# Single substitutions in a nanobody designed against a halobacterial Lrp/AsnC regulator

The target is a transcriptional regulator of the Lrp/AsnC family from Halobacteria, and the sequence used may represent one domain of the protein.

Target sequence: MDMANIRLNDADEAILQHLRDGRVTAAFLAKRTDWEREYLTQRLIRLDEHDLVQNLEGVGLYELLDEPVQA

Starting nanobody (VHH): EVQLLESGGGEVQPGGSLRLSCAASGFTFSENYVSWYRQAPGKQREWVSVITTSGRIYYAESVKGRFTISRDNAKNTLYLQMSSLRAEDTAVYYCAKPNDGGPYGRGGPEFYWGQGTLVTVKP

The site is a largely helical surface centered on target residues Trp35 to Glu49, where aromatic and aliphatic side chains lie among charged and polar ones. Numbering is sequential along each chain and follows no antibody scheme. All structures and binding effects described here are computational predictions, not experimental measurements.

Each mutant carries one substitution in the binder and is compared with the reference, the best design up to that point.

## 1. Pro103Leu

Pro103Leu, in CDR3, leaves predicted affinity essentially unchanged. The proline only grazes target Arg7, whereas the leucine rests against target Trp35. Elsewhere, the salt bridge between binder Arg56 and target Asp48 is lost, so gain and loss may cancel. The starting design remains the reference.

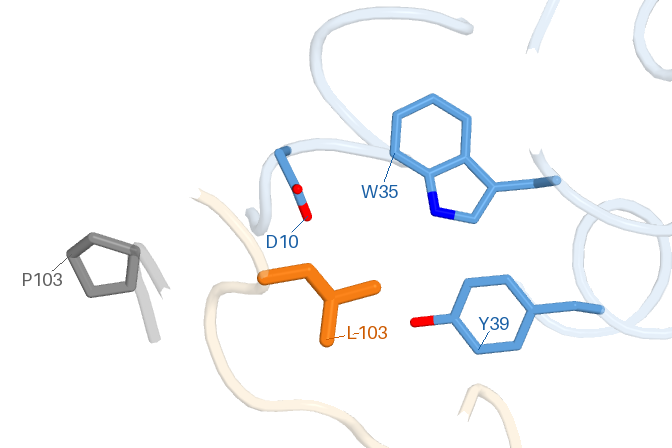
Pro103Leu, with the old side chain in gray, the new one in orange and target Asp10, Trp35 and Tyr39 in blue. These views use one predicted model apiece and draw its polar contacts as dashes; the description keeps to bonds found in a majority of the models.

## 2. Phe111Leu

The CDR3 mutant Phe111Leu ranks worse and is dropped. The phenylalanine lies against target Glu38, Tyr39 and Gln42, but with leucine the complex cannot be modelled reliably. Since leucine is also nonpolar, this position probably depends on shape and reach as well as hydrophobicity.

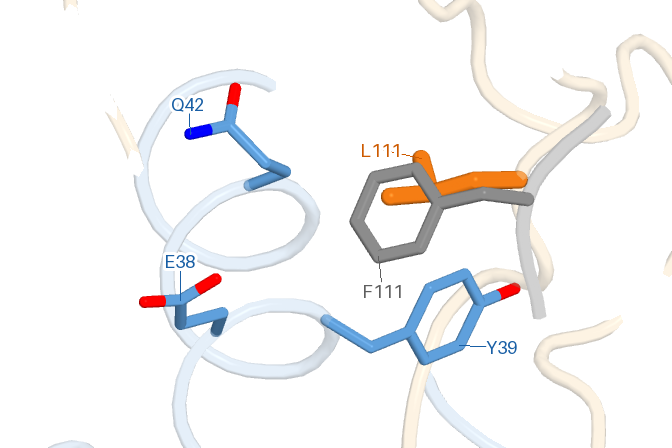
Phe111Leu overlaid on the reference pose, with target Glu38, Tyr39 and Gln42.

## 3. Glu110Lys

Glu110Lys is computed to be unfavorable and is not kept. This CDR3 glutamate fits against target Trp35, Glu36 and Tyr39 and hydrogen-bonds to the Glu36 backbone. The mutant has no dependable binding orientation. Although a positive charge might seem suited to an acidic target, lysine cannot accept a hydrogen bond as a carboxylate does, which may matter more here.

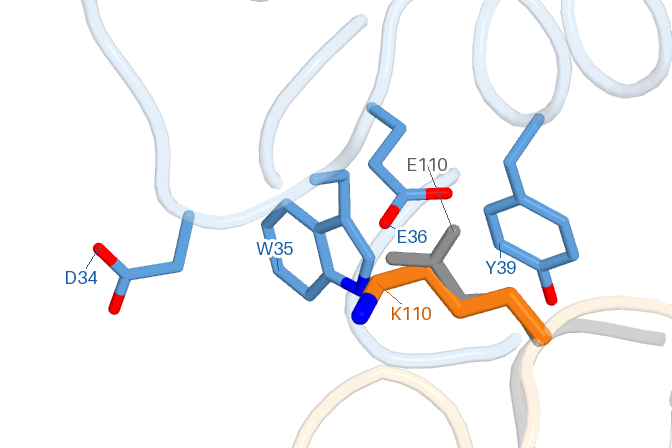
Glu110Lys beside target Asp34, Trp35, Glu36 and Tyr39.

## 4. Asn99Ile

Predicted affinity falls with Asn99Ile, in CDR3, and the reference stands. The asparagine uses its backbone to hydrogen-bond to target Tyr39, while the mutant's placement on the target is uncertain. Isoleucine retains the same backbone groups, so the effect may be indirect, with its β-branched side chain altering the loop's conformation.

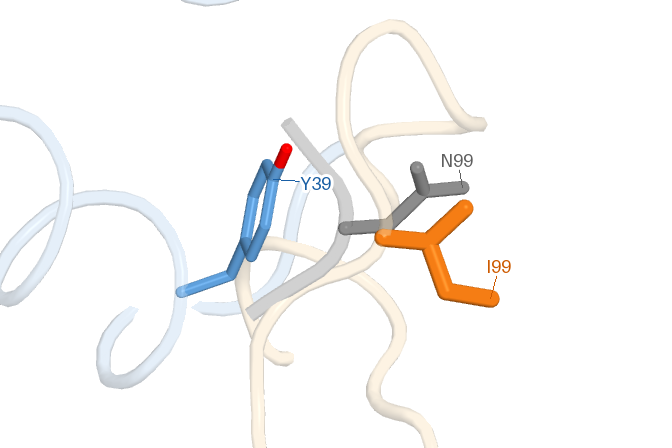
Asn99Ile overlaid on the reference pose, with target Tyr39.

## 5. Tyr33Pro

Tyr33Pro, in CDR1, is expected to hurt binding and is discarded. The tyrosine covers target Ile45 and Arg46 and hydrogen-bonds to target Glu49. No reliable model of the complex emerges with proline, which lacks both the aromatic ring and the hydroxyl and may also distort the backbone.

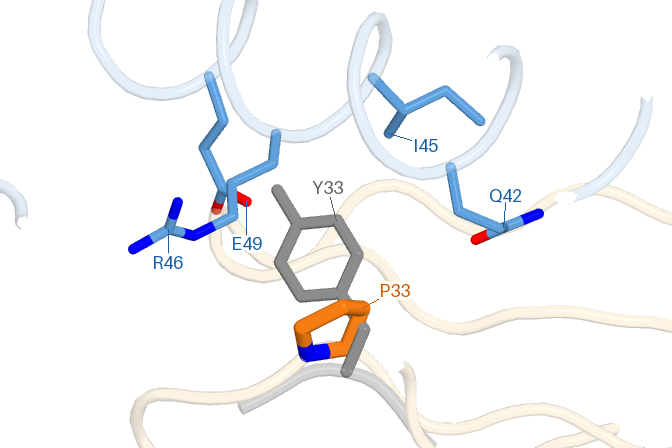
Tyr33Pro overlaid on the reference pose, with target Gln42, Ile45, Arg46 and Glu49.

## 6. Tyr104Gly

The CDR3 mutant Tyr104Gly is predicted to bind far more tightly and becomes the reference. The tyrosine has no persistent contact with the target, whereas the glycine backbone hydrogen-bonds to target Trp35 and Tyr39. Nearby, the backbone of binder Gly101 now bonds to target Asn9, and that of binder Gly102 to the backbone of target Asp10. Less bulk and greater torsional freedom plausibly let the loop's main chain settle onto the target.

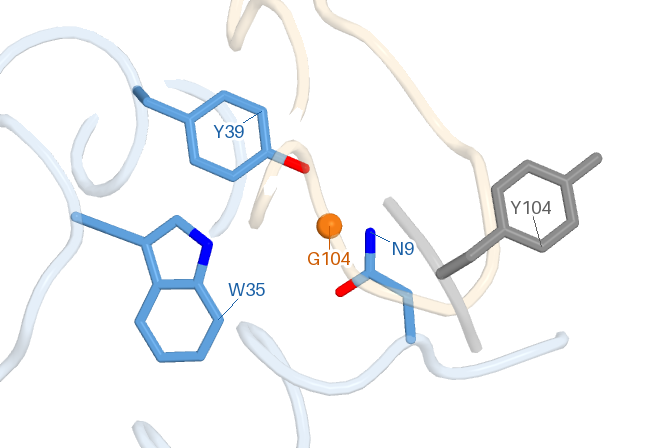
Tyr104Gly with target Asn9, Trp35 and Tyr39.

## 7. Gly104Ile

With Gly104Ile, predicted affinity falls sharply, so glycine is retained. Position 104 loses its backbone hydrogen bonds to target Trp35 and Tyr39, and the binder shifts. Binder Gly101, Gly102 and Arg106 also release target Asn9, Asp10 and Trp35, respectively. Both an aromatic and an aliphatic residue rank far below glycine, suggesting that the loop needs smallness or flexibility here.

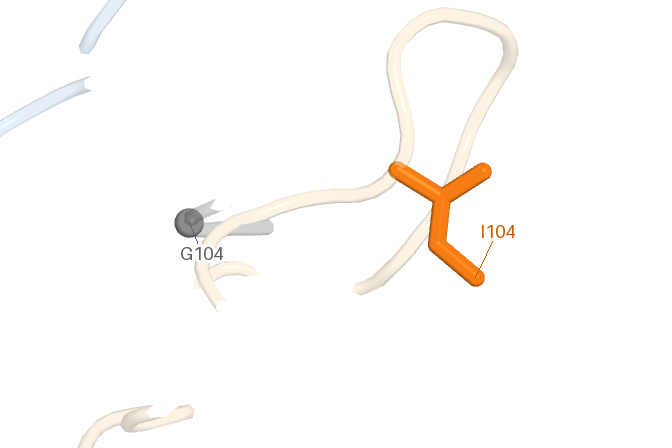
Gly104Ile, with the previous binder overlaid on the new pose.

## 8. Phe111Met

Phe111Met ranks better and is carried forward alongside Tyr104Gly. Methionine keeps the packing against target Tyr39 and Gln42, though not against Glu38 in this model. Binder framework residue Tyr37 gains contact with target Gln42 and hydrogen-bonds to it and to the target Glu38 backbone. In exchange, binder Tyr33 leaves target Ile45, and binder Thr53 and the Ser54 backbone lose hydrogen bonds to target Glu49. The flexible, unbranched methionine may allow the framework to sit closer to the helix.

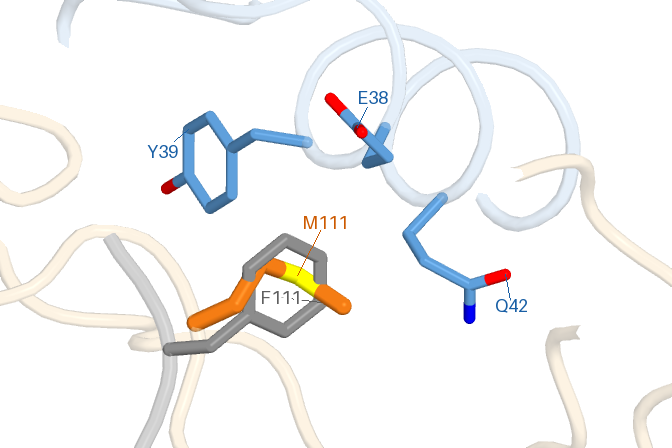
Phe111Met with target Glu38, Tyr39 and Gln42.

## 9. Val50Ser

Val50Ser, in CDR2, is computed to be favorable, and this mutant becomes the reference. Valine's nonpolar contact with target Ile45 gives way to a serine hydrogen bond with target Gln42. Binder Tyr58 gains packing against target Asp48 and hydrogen bonds to it and to the target Glu49 backbone, while binder Tyr37 no longer packs against Gln42. A small hydroxyl-bearing residue probably suits the glutamine amide better than valine, whose side chain offers it no polar partner.

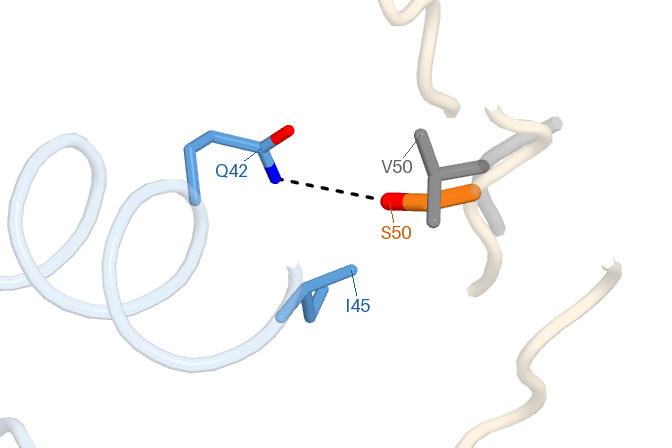
Val50Ser with target Gln42 and Ile45.

## 10. Tyr33Pro

Made in the current reference, Tyr33Pro is predicted to bind more weakly and is rejected. Proline maintains neither the packing against target Ile45 and Arg46 nor the hydrogen bond to target Glu49, and it forms no lasting contact of its own. The agreement with mutant 5 supports a role for the tyrosine, although lost contacts cannot be separated from proline's effect on the backbone.

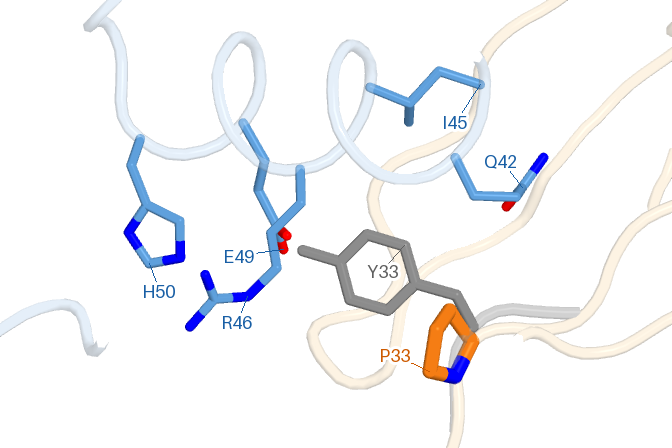
Tyr33Pro with target Gln42, Ile45, Arg46, Glu49 and His50.

## 11. Arg56Ser

The CDR2 mutant Arg56Ser ranks about level with the reference and is not adopted. Arginine forms a salt bridge with target Asp48, lies against target Glu49 and bonds to the latter's backbone. Serine still touches and hydrogen-bonds to Glu49, but the salt bridge disappears, as do the contacts that binder Tyr58 gains in mutant 9. These interactions therefore appear dispensable or easily compensated.

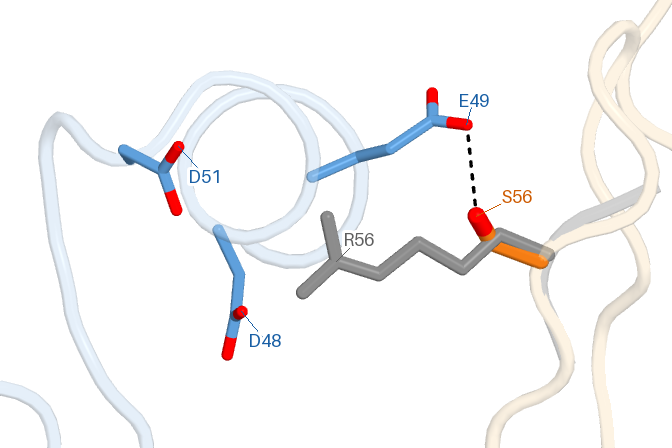
Arg56Ser with target Asp48, Glu49 and Asp51.

## 12. Ser35Gly

Predicted affinity falls with the CDR1 substitution Ser35Gly, and serine stays. Its hydrogen bond to target Gln42 is lost, and glycine supplies no replacement. The backbone of binder Gly105 also releases target Tyr39, and binder Met111 loses a contact with target Glu38 that is present in the current reference. Like mutant 9, this result suggests that Gln42 is best met by small polar partners.

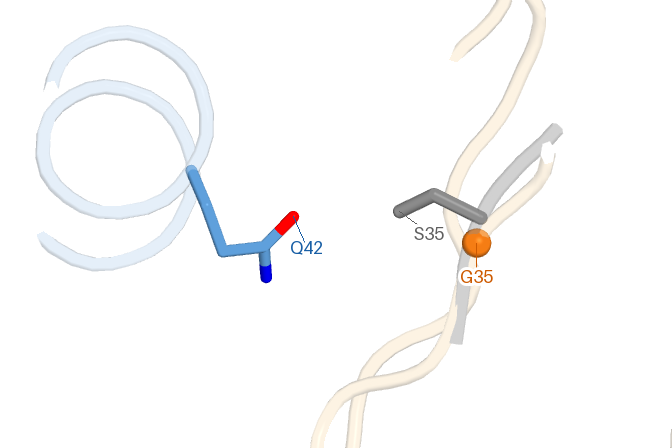
Ser35Gly with target Gln42.

## 13. Asn99Val

Asn99Val is computed to be strongly unfavorable and is set aside. In the reference, the asparagine only brushes target Tyr39, yet the valine mutant cannot be placed on the target with confidence. Direct contacts do not explain so large an effect. Valine and isoleucine are both nonpolar and β-branched, and either may disturb a CDR3 conformation that asparagine supports.

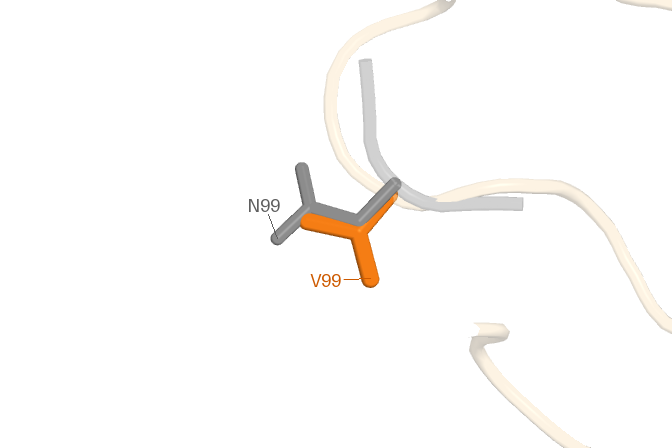
Asn99Val overlaid on the reference pose.

## 14. Met111Phe

The reversion Met111Phe ranks far worse, so methionine is kept. Methionine here contacts target Glu38, Tyr39 and Gln42, whereas phenylalanine misses Gln42. Hydrogen bonds are lost from binder Tyr33, Ser35 and Tyr37 to target Glu49, Gln42 and the Glu38 backbone, respectively. Binder Gly101 and Gly102 regain bonds to target Asn9 and Asp10 that the reference no longer makes, but these do not compensate. The rigid ring may conflict with the polar arrangement around Gln42, which now includes binder Ser50.

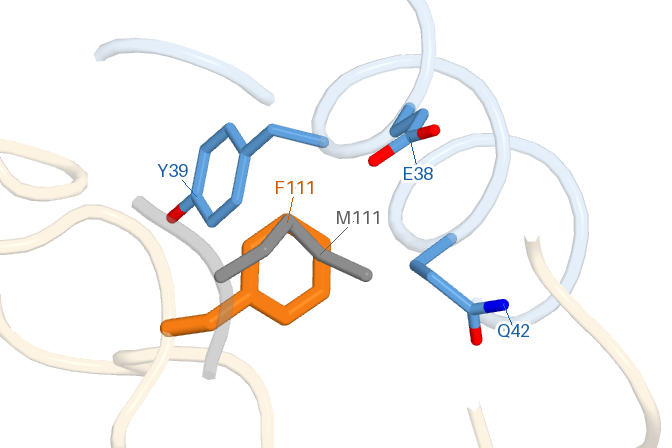
Met111Phe with target Glu38, Tyr39 and Gln42.

## 15. Arg106Met

Arg106Met, in CDR3, is expected to hurt binding greatly and is not retained. Arginine lies against target Trp35, while methionine finds no stable partner. Hydrogen bonds from binder Gly105 to target Tyr39 and from binder Tyr58 to target Asp48 also disappear, although binder Arg56 gains a salt bridge with target Asp51. Arginine's flat, cationic end may suit the indole ring and its acidic surroundings better than a neutral chain does.

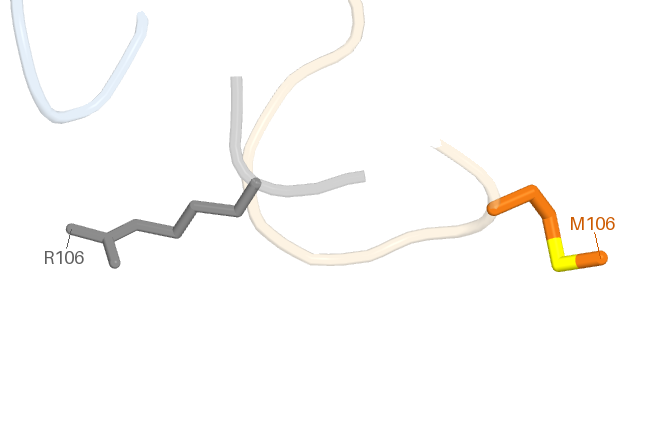
Arg106Met, with the previous binder overlaid on the new pose.

## 16. Glu110Ala

The Glu110Ala mutant is predicted to bind much more weakly, leaving the reference unchanged. Alanine still touches target Tyr39 but loses the packing against target Trp35 and Glu36 and the hydrogen bond to the Glu36 backbone. Together with the lysine mutant, this suggests that the position needs both reach and a hydrogen-bond acceptor.

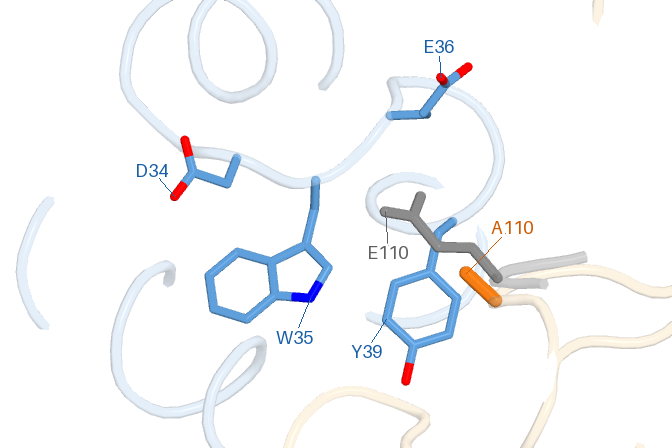
Glu110Ala with target Asp34, Trp35, Glu36 and Tyr39.

## 17. Ser50Tyr

Predicted affinity falls steeply with Ser50Tyr, which is discarded. Serine hydrogen-bonds to target Gln42, whereas tyrosine yields no trustworthy arrangement of the complex. Its hydroxyl sits at the end of a large ring that probably cannot fit here. Because valine also ranks below serine, both small size and polarity seem to matter.

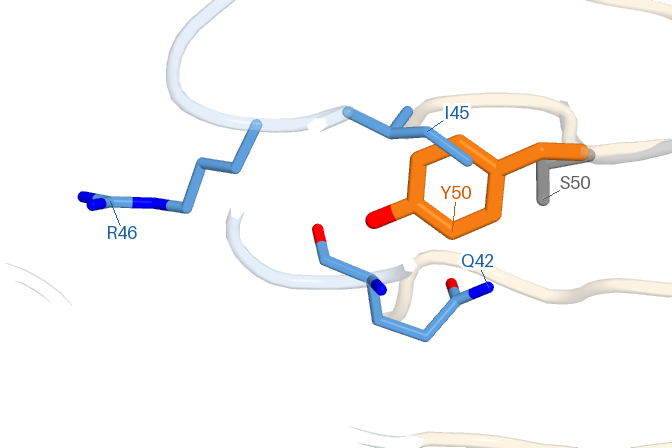
Ser50Tyr overlaid on the reference pose, with target Gln42, Ile45 and Arg46.

## 18. Met111Leu

Met111Leu ranks worse and is not carried forward. Leucine preserves the contacts with target Glu38 and Tyr39 but not with Gln42, and the backbone bond from binder Gly105 to target Tyr39 is lost. In this background both leucine and phenylalanine miss Gln42, so methionine's advantage plausibly comes from a slender chain that can extend toward it.

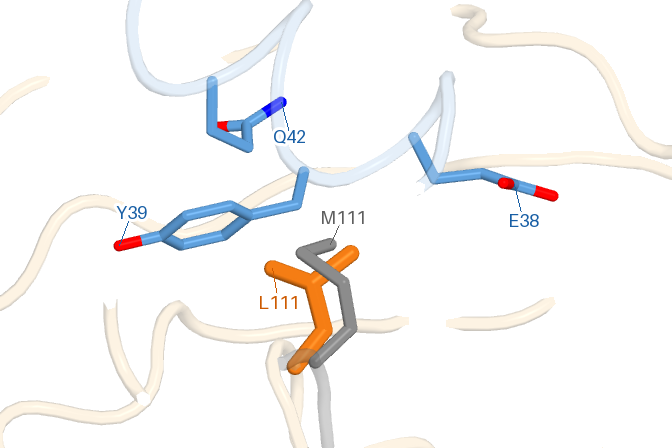
Met111Leu with target Glu38, Tyr39 and Gln42.

## 19. Pro98Val

Pro98Val, in CDR3, is computed to be roughly neutral, and proline is retained. Both residues sit against target Tyr39 and Gln42. Further along the loop, binder Pro103 gains packing against target Trp35 and Tyr39, while binder Gly104 and Arg106 release Trp35 and binder Gly105 releases Tyr39. The loop appears able to trade one way of covering these aromatic residues for another.

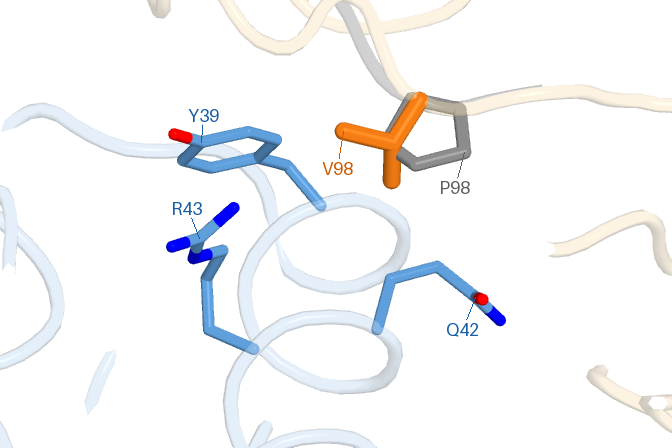
Pro98Val with target Tyr39, Gln42 and Arg43.

## Final design

The best design combines Tyr104Gly, Phe111Met and Val50Ser. It ranks far better than the starting nanobody, and its interface is predicted with confidence.

Final sequence: EVQLLESGGGEVQPGGSLRLSCAASGFTFSENYVSWYRQAPGKQREWVSSITTSGRIYYAESVKGRFTISRDNAKNTLYLQMSSLRAEDTAVYYCAKPNDGGPGGRGGPEMYWGQGTLVTVKP

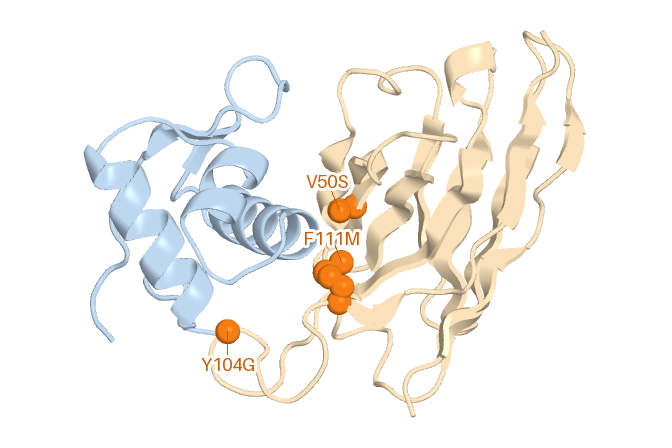
The final complex, with the target in pale blue, the binder in pale orange and the substitutions Val50Ser, Tyr104Gly and Phe111Met as orange spheres.

## What this target wants from a binder

Around target Trp35 and Tyr39, the predictions favor a CDR3 whose backbone can approach closely. This means glycine at binder position 104, with arginine at 106 to lie against Trp35 and glutamate at 110 to reach the target Glu36 backbone. Asparagine is preferred at binder position 99 despite little direct contact.

At target Gln42, they favor small hydrogen-bonding residues, namely serine at binder positions 35 and 50, beside a flexible methionine at 111. Further along the helix, binder Tyr33 supplies a ring for target Ile45 and Arg46 and a hydroxyl for target Glu49. Binder framework residues Tyr37, Gln44, Arg45, Trp47 and Trp113 also line the modelled interface, but their importance is untested.

Serine at binder position 56 and valine at 98 are tolerated without predicted gain, as is leucine at 103 in the starting design. The predictions disfavor bulky residues at binder positions 50 and 104, proline at 33, glycine at 35, valine or isoleucine at 99, methionine at 106, lysine or alanine at 110, and leucine or phenylalanine at 111.